Q: What surface does the binder cover on this target, an HTH MarR-type domain-containing protein from Actinomycetes?

The target sequence is MTTTPTVNPQIIGQAENAHKPLMARVLAPTGLTFHQWVTLNLTAANGGTVERELLVGRLTGALKIDDSAALQAITGLIDSALLEAQPATVELTDAGQARYREIRASIDEVMARVYRDIPAEDLAAAGRVLTLITARLNAEAAA

The starting binder, a 63-residue minibinder, is PTFVEALSEHAKEYNRAAGRGASEEELRRMIRRFRRENAELLKDLDMTEDQLMNVTEYQNIIY

Predicted starting complex, target first:
Amino acid sequence: MTTTPTVNPQIIGQAENAHKPLMARVLAPTGLTFHQWVTLNLTAANGGTVERELLVGRLTGALKIDDSAALQAITGLIDSALLEAQPATVELTDAGQARYREIRASIDEVMARVYRDIPAEDLAAAGRVLTLITARLNAEAAA
Amino acid sequence: PTFVEALSEHAKEYNRAAGRGASEEELRRMIRRFRRENAELLKDLDMTEDQLMNVTEYQNIIY
Repeated sequence: MTTTPTVNPQIIGQAENAHKPLMARVLAPTGLTFHQWVTLNLTAANGGTVERELLVGRLTGALKIDDSAALQAITGLIDSALLEAQPATVELTDAGQARYREIRASIDEVMARVYRDIPAEDLAAAGRVLTLITARLNAEAAA
Repeated sequence: PTFVEALSEHAKEYNRAAGRGASEEELRRMIRRFRRENAELLKDLDMTEDQLMNVTEYQNIIY
């Protein structure tokens, strides 16, 4: 074959699914569920404080779970003292920030090994294409 | 910067503002500013404001 394989739904799905066992391995020693990790990561991404309803909406949208499952993940982190509940917001605690940094570092280490030695222009082109495809798929699903 | 690099930095600012309770109007102004400032990077992608808002919202969530 003299041509580069074309991006398609099968290749995208296989790449995403191949990430999942690596995430499970990173999370296994932490005691956090995958939904709890995503909750912690979202809170950090929003600057360490986030409105509760926004957090729930981002969790349900990203994970394709319902409000109850999103609230269970948030409650689990509060029970573990990694988040603190305020009237309208949730906040990372110092322990939550420390746990986030440890998991973040572990994920970054694994992904650096996986993505090593790929030409920067290929990664940039793939990133552009996948971003556009994602936007089109989400728009189609909302129609 | 590449499109993905520009999007990633924009998303950090956008999501911090959203997390602090910024209005939809303010968030859309941020999207329009990103589009203007990065017009060359975006010219061939043909993304609507809503599509760009969607991909911005979900940057850096799972990994």

A: A mostly helical one. The binder's first and third helices lie against the target helix running through A124, R128, T131, A135 and N138, and both also reach the target's R58. The binder's tail extends to a patch formed by the target's E16, H19, M23, F34, W37, N41 and R104. All structures and outcomes here are computed predictions, with no laboratory measurement behind them. Each round changes the incumbent, the best binder so far, and is judged against it.

Q: What happens with L45F/Y63H?

A: The binder's loop residue L45 grazes the target's R128 and L132. Y63, at the tip of the tail, hydrogen-bonds to the target's E16, rests on H19, M23 and M111, and bonds to R104 through its backbone. Predicted binding is reduced, and the variant has no reliable placement. Histidine may be too short to reach E16 while covering that patch, though L45F could also be responsible.

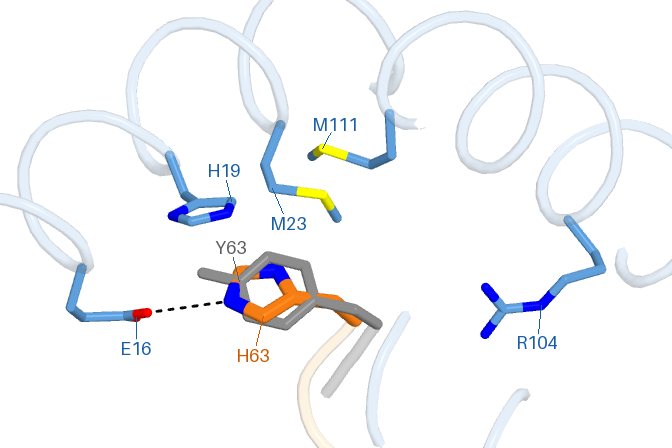
Y63H beside the target's E16, H19, M23, R104 and M111, with the old side chain gray, the new one orange and target residues blue. Each close-up shows one of several predicted models, with close polar atoms joined by dashes; a bond that most other predictions lack is treated as absent in the text.

Q: And F3Y/G19R?

A: Both sit in the first helix. F3 lies against the target's R128 and T131, while G19 makes a backbone-to-backbone hydrogen bond with the target's E51. Predicted binding is greatly reduced, leaving no trustworthy arrangement to inspect. Arginine may crowd a close approach that glycine allows, or tyrosine's hydroxyl may fit poorly.

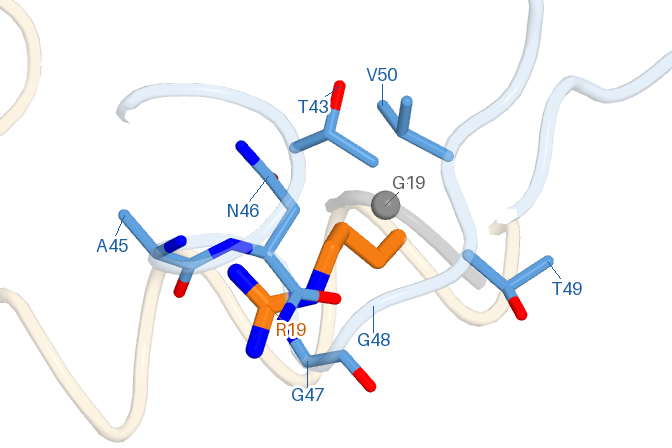
G19R, overlaid on the incumbent's pose, near the target's A45, N46, G47 and V50.

Q: What does the charge reversal R20E do?

A: R20, in the first helix, only brushes the target's E51. Predicted binding is essentially unchanged, so the incumbent stays. The glutamate finds no lasting partner, which suggests that this charge matters little.

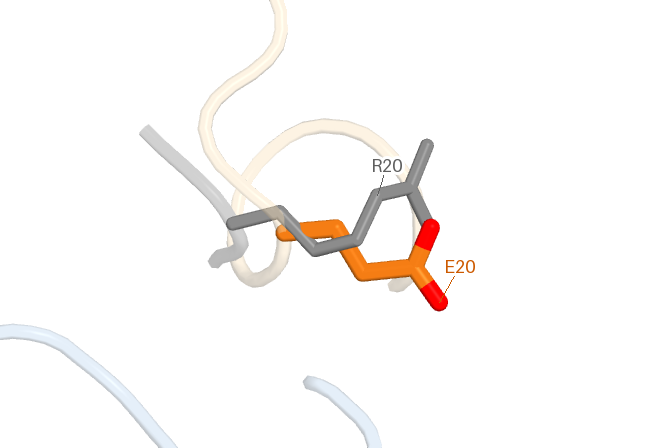
R20E, with no target residue near enough to draw.

Q: How about F3H/A18F?

A: F3 rests on the target's R128 and T131, and A18, farther along the helix, skims the target's L54 and R58. The pair gives reduced predicted binding and an uncertain placement. Histidine offers less nonpolar surface than phenylalanine, and a ring at 18 may be too bulky. Either could explain it.

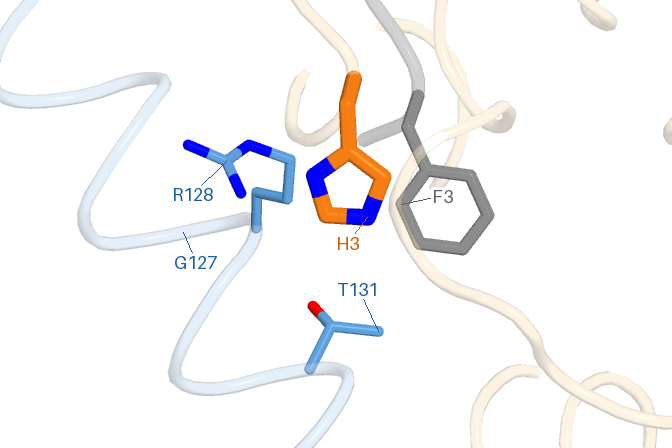
F3H beside the target's G127, R128 and T131.

Q: What comes of V4T/Y14E?

A: In the first helix, V4 sits against the target's G127 and Y14 lightly touches the target's R58. Predicted binding is sharply reduced, and no dependable complex emerges. Threonine puts a hydroxyl into a nonpolar contact, while losing the ring at 14 might loosen the binder's own fold. Their effects cannot be separated.

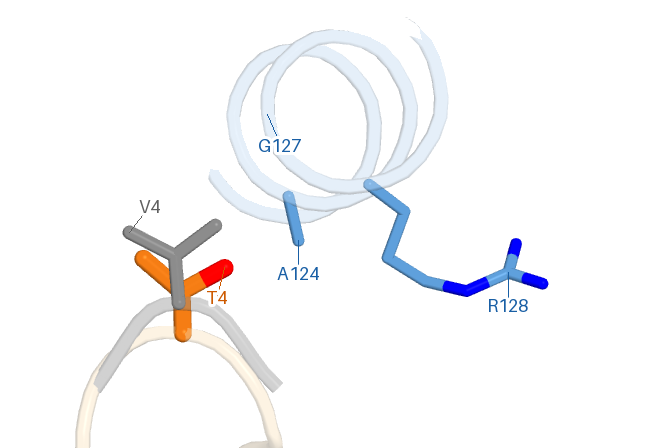
V4T, overlaid on the incumbent's pose, near the target's A124, G127 and R128.

Q: And N15Y/Y58E?

A: N15, in the first helix, hydrogen-bonds to the target's R58. The binder's Y58, in the third, lies across the target's R58, G61 and A62. Predicted binding is about the same, and neither substitution is kept. Y15 now leans on the target's A45, N46 and R58, and E58 hydrogen-bonds to the target's N138, but the binder's Y63 loses its bond to E16. Gains and losses may cancel.

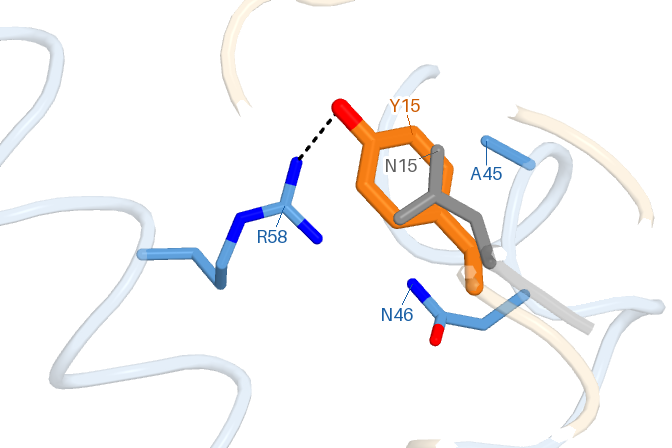
N15Y beside the target's A45, N46 and R58.

Q: What about N54H alone?

A: N54, in the third helix, both touches and hydrogen-bonds to the target's N138. The swap leaves predicted binding effectively unchanged and is not adopted. Histidine makes the same contacts, so its polar ring appears able to stand in for the amide.

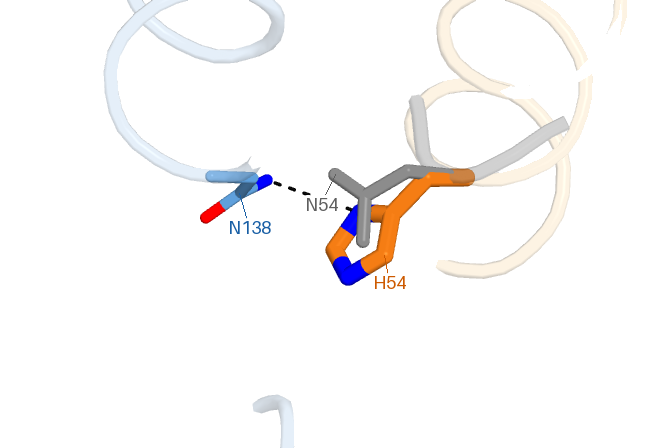
N54H beside the target's N138.

Q: How does N15E/N54Q/Y63N fare?

A: N15 bonds to the target's R58, N54 to its N138, and Y63 to its E16 and R104 while covering H19, M23 and M111. Predicted binding is reduced, with no convincing position for the binder. Asparagine cannot match tyrosine's reach or surface, a plausible cause, but the other substitutions may contribute.

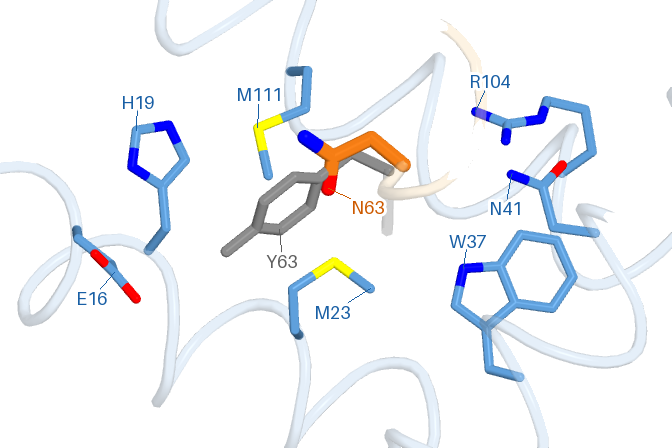
Y63N among the target's E16, H19, M23, W37 and R104.

Q: And F3R/N54S/Y58R?

A: F3 contacts the target's R128 and T131, N54 its N138, and Y58 its R58, G61 and A62. Reduced predicted binding follows, and the placement is unreliable. Each new arginine replaces a ring beside a target arginine, so repulsion is a reasonable guess. The serine's own effect is unknown here.

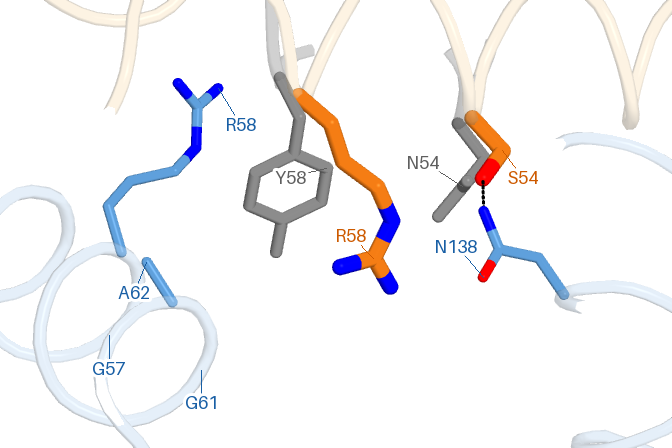
Y58R and N54S near the target's R58, G61, A62 and N138.

Q: What does F3Q/E57A/Y63S give?

A: F3 lies on the target's R128 and T131, E57 in the third helix on its R58, and Y63 on its H19, M23 and M111, with bonds to E16 and R104. Predicted binding is reduced by a large margin, and no credible complex forms. Removing the rings at both ends of the binder, plus an acid beside an arginine, probably weakens several areas at once.

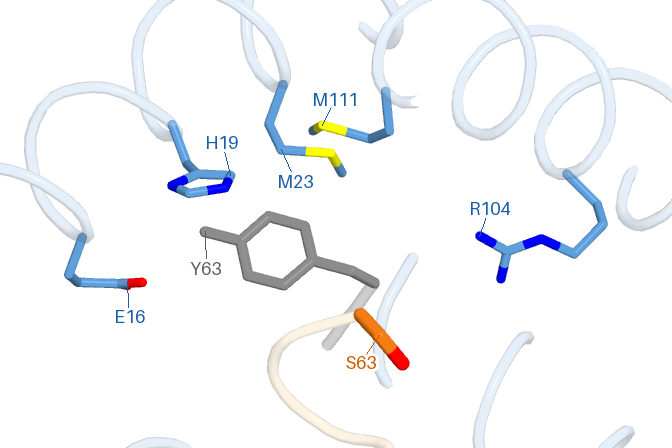
Y63S, overlaid on the incumbent's pose, near the target's E16, H19, M23, R104 and M111.

Q: What about M47E?

A: M47, in the loop before the third helix, makes glancing contact with the target's L132 and A135. Predicted binding is reduced. The glutamate holds no steady contact, probably because a charge suits these nonpolar neighbors poorly. Even a light contact can apparently matter.

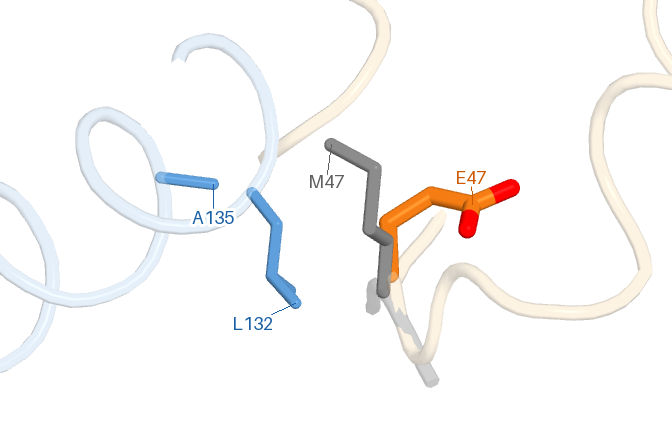
M47E near the target's L132 and A135.

Q: And I62L?

A: I62, in the tail, rests on the target's F34 and bonds to its W37 through the backbone. Predicted binding is improved, making this the new incumbent. Leucine keeps both interactions, while the binder's Y63 slips off the target's M111, so the contacts do not explain the gain. Branching farther from the backbone may let the tail settle more comfortably.

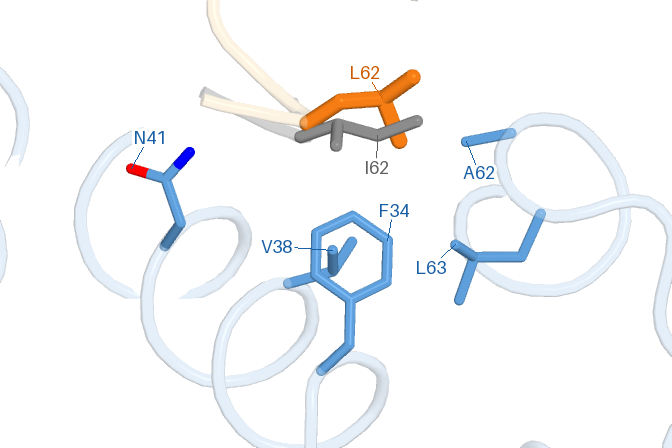
I62L among the target's F34, V38, N41, A62 and L63.

Q: What does Y58Q do on that background?

A: The binder's Y58 starts out lying over the target's R58, G61 and A62. With glutamine there, predicted binding is improved, and the substitution is carried forward. Q58 hydrogen-bonds to the backbone of the target's G61, and the binder's L62 gains contact with the target's A62 and L63. A slimmer, neutral polar side chain may give the tail room without adding charge, which the earlier glutamate and arginine did, albeit alongside other changes.

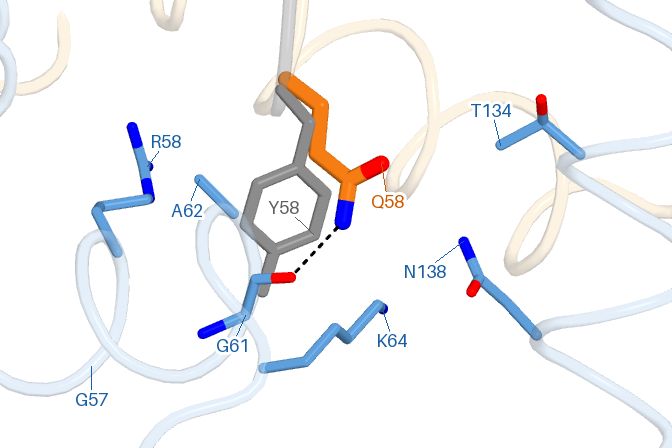
Y58Q near the target's R58, G61, A62 and N138.

Q: How about Q51M/N54S?

A: In the third helix, Q51 rests on the target's A135 and N54 hydrogen-bonds to its N138. Together the substitutions yield improved predicted binding, and both join the incumbent. M51 spans the target's A135 and R136, while S54 keeps the bond to N138 and sits snugly against it. The binder's M47 gains contact with the target's A135, and I61 with its A62. However, Q58 loses its bond to G61, and L62 leaves the target's V38 and A62.

Better nonpolar coverage around A135 is a likely reason, though neither substitution is isolated. N54S was also in an earlier losing trio, which shows how little a combination says about one member.

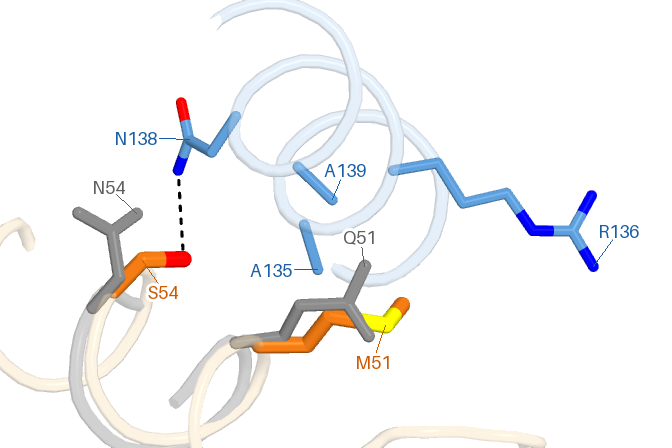
Q51M and N54S beside the target's A135, R136, N138 and A139.

Q: And R16N?

A: R16, in the first helix, leans on the target's loop residue G47. No real change in predicted binding results, so arginine stays. Asparagine only skims the target's A45, N46 and G47, and the binder's G19 loses a backbone bond to N46. This edge seems to tolerate small rearrangements.

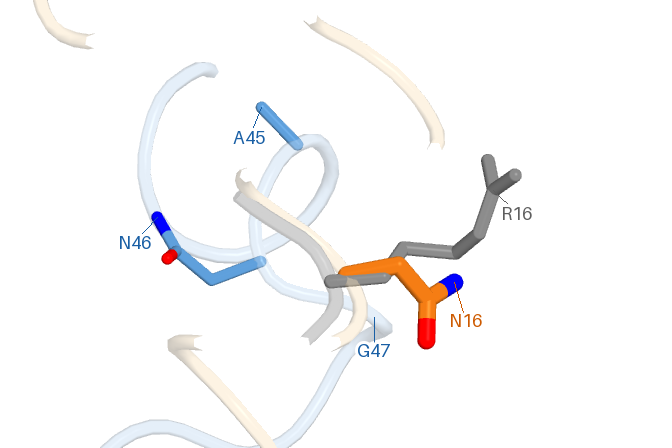
R16N near the target's A45, N46 and G47.

Q: What happens with I31L/L42F/Q59M?

A: I31 and L42 are in the second helix and Q59 is in the tail, and none has a steady target contact. Predicted binding is improved, and all three are kept. F42 just grazes the target's R128, while L31 and M59 still lack stable partners. Elsewhere, the binder's K43 gains a backbone bond to R128 and R16 meets the target's N46, though M47 leaves A135. The benefit may be indirect, through the binder's own packing, and cannot be assigned to one substitution.

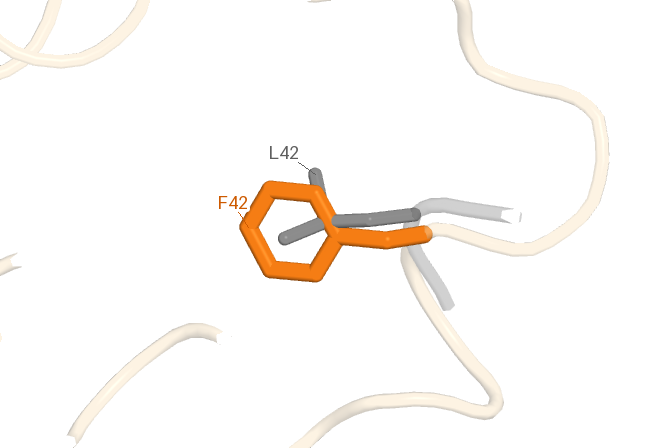
L42F, with no target residue within drawing range.

Q: And L41F/L62V?

A: L41, in the second helix, brushes the target's R128. L62 rests on the target's F34, with a backbone bond to W37. This pairing has reduced predicted binding. V62 retains both interactions, but F41 has no steady contact, the binder's K43 and L45 lose their hold on R128, and R16 leaves the target's N46. The ring may displace the neighboring loop. Alternatively, valine, branched near the backbone like the original isoleucine, may suit the tail less well.

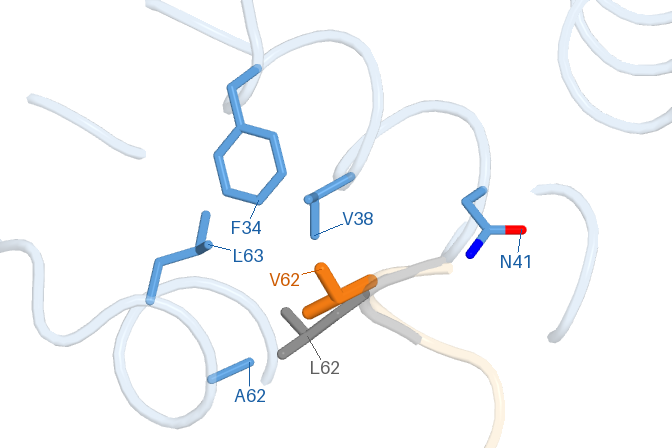
L62V among the target's F34, V38, N41, A62 and L63.

Q: What about Y63I by itself?

A: Y63 now lies on the target's E16, H19 and M23, hydrogen-bonding to E16 and, through its backbone, to R104. Predicted binding is reduced. Isoleucine keeps H19, M23 and R104 but cannot bond to E16. The binder's L62 also loses the target's F34 and W37, while gaining A62. Tyrosine's long ring and hydroxyl together probably position the tail, consistent with the losses in the histidine, asparagine and serine variants.

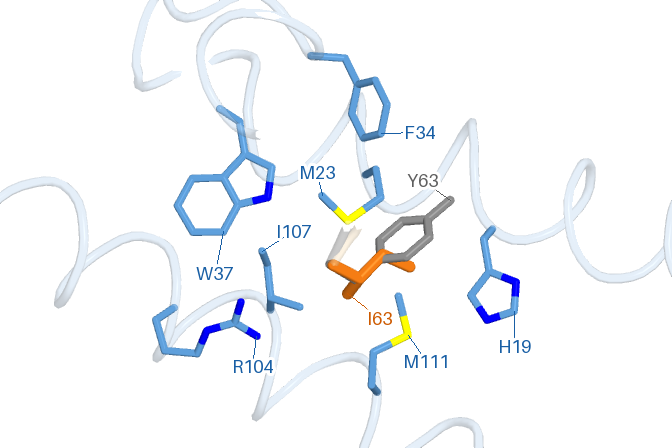
Y63I among the target's H19, M23, F34, W37 and R104.

Q: And H10F?

A: H10, in the first helix, has no persistent target contact. Predicted binding is practically unchanged, and the incumbent stands. Phenylalanine finds no partner either, as might be expected away from the interface.

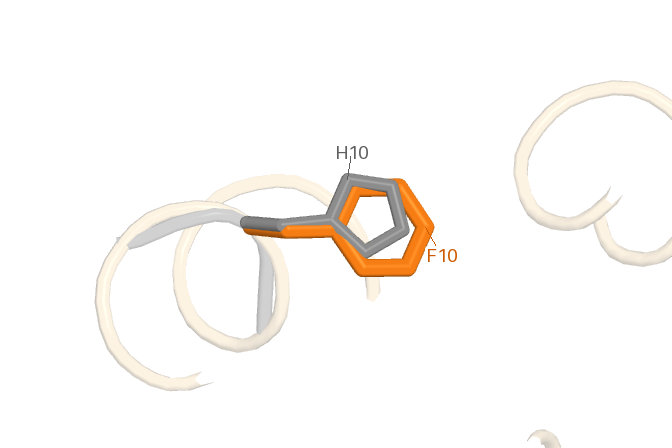
H10F, with no target residue close enough to show.

Q: Which design is best overall?

A: The one carrying I31L/L42F/Q51M/N54S/Y58Q/Q59M/I62L. Its predicted binding is greatly improved over the start, and its interface is modelled with confidence.

Its sequence is PTFVEALSEHAKEYNRAAGRGASEEELRRMLRRFRRENAELFKDLDMTEDMLMSVTEQMNILY

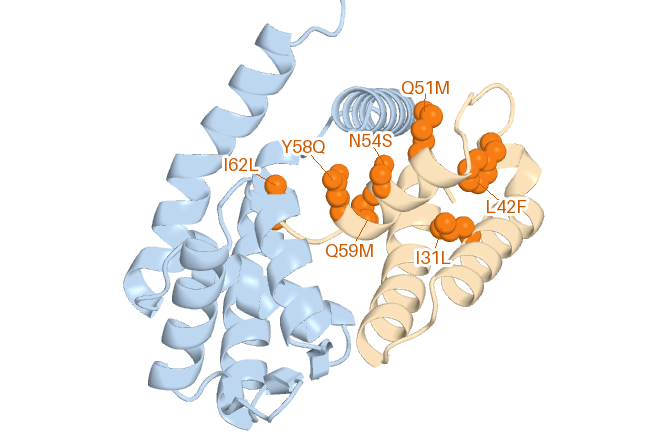
The whole final complex, with the target pale blue, the binder pale orange and side chains that differ from the start as orange spheres.

Q: So what does this target want from a binder?

A: The predictions favor a tail with tyrosine at 63, reaching the target's E16 over H19 and M23, and leucine at 62 against the target's F34. The tail's backbone bonds to the target's N41, W37 and R104.

Along the target's long helical face, they favor nonpolar side chains: the binder's F3 and V4 around G127 to T131, L45 and M47 by L132, and M51 and V55 over A135. Near the target's N138, they favor hydrogen-bonding partners, with serine at 54 and glutamine at 58 both bonding to it in the final model. The binder's N15 and E57 meet the target's R58 with a hydrogen bond and a salt bridge.

The clearest things to avoid are an acid at binder position 47 and giving up the tyrosine at 63. On evidence from combinations only, the predictions also discourage replacing F3, adding bulk at 19 or 41, and placing arginine opposite the target's arginines.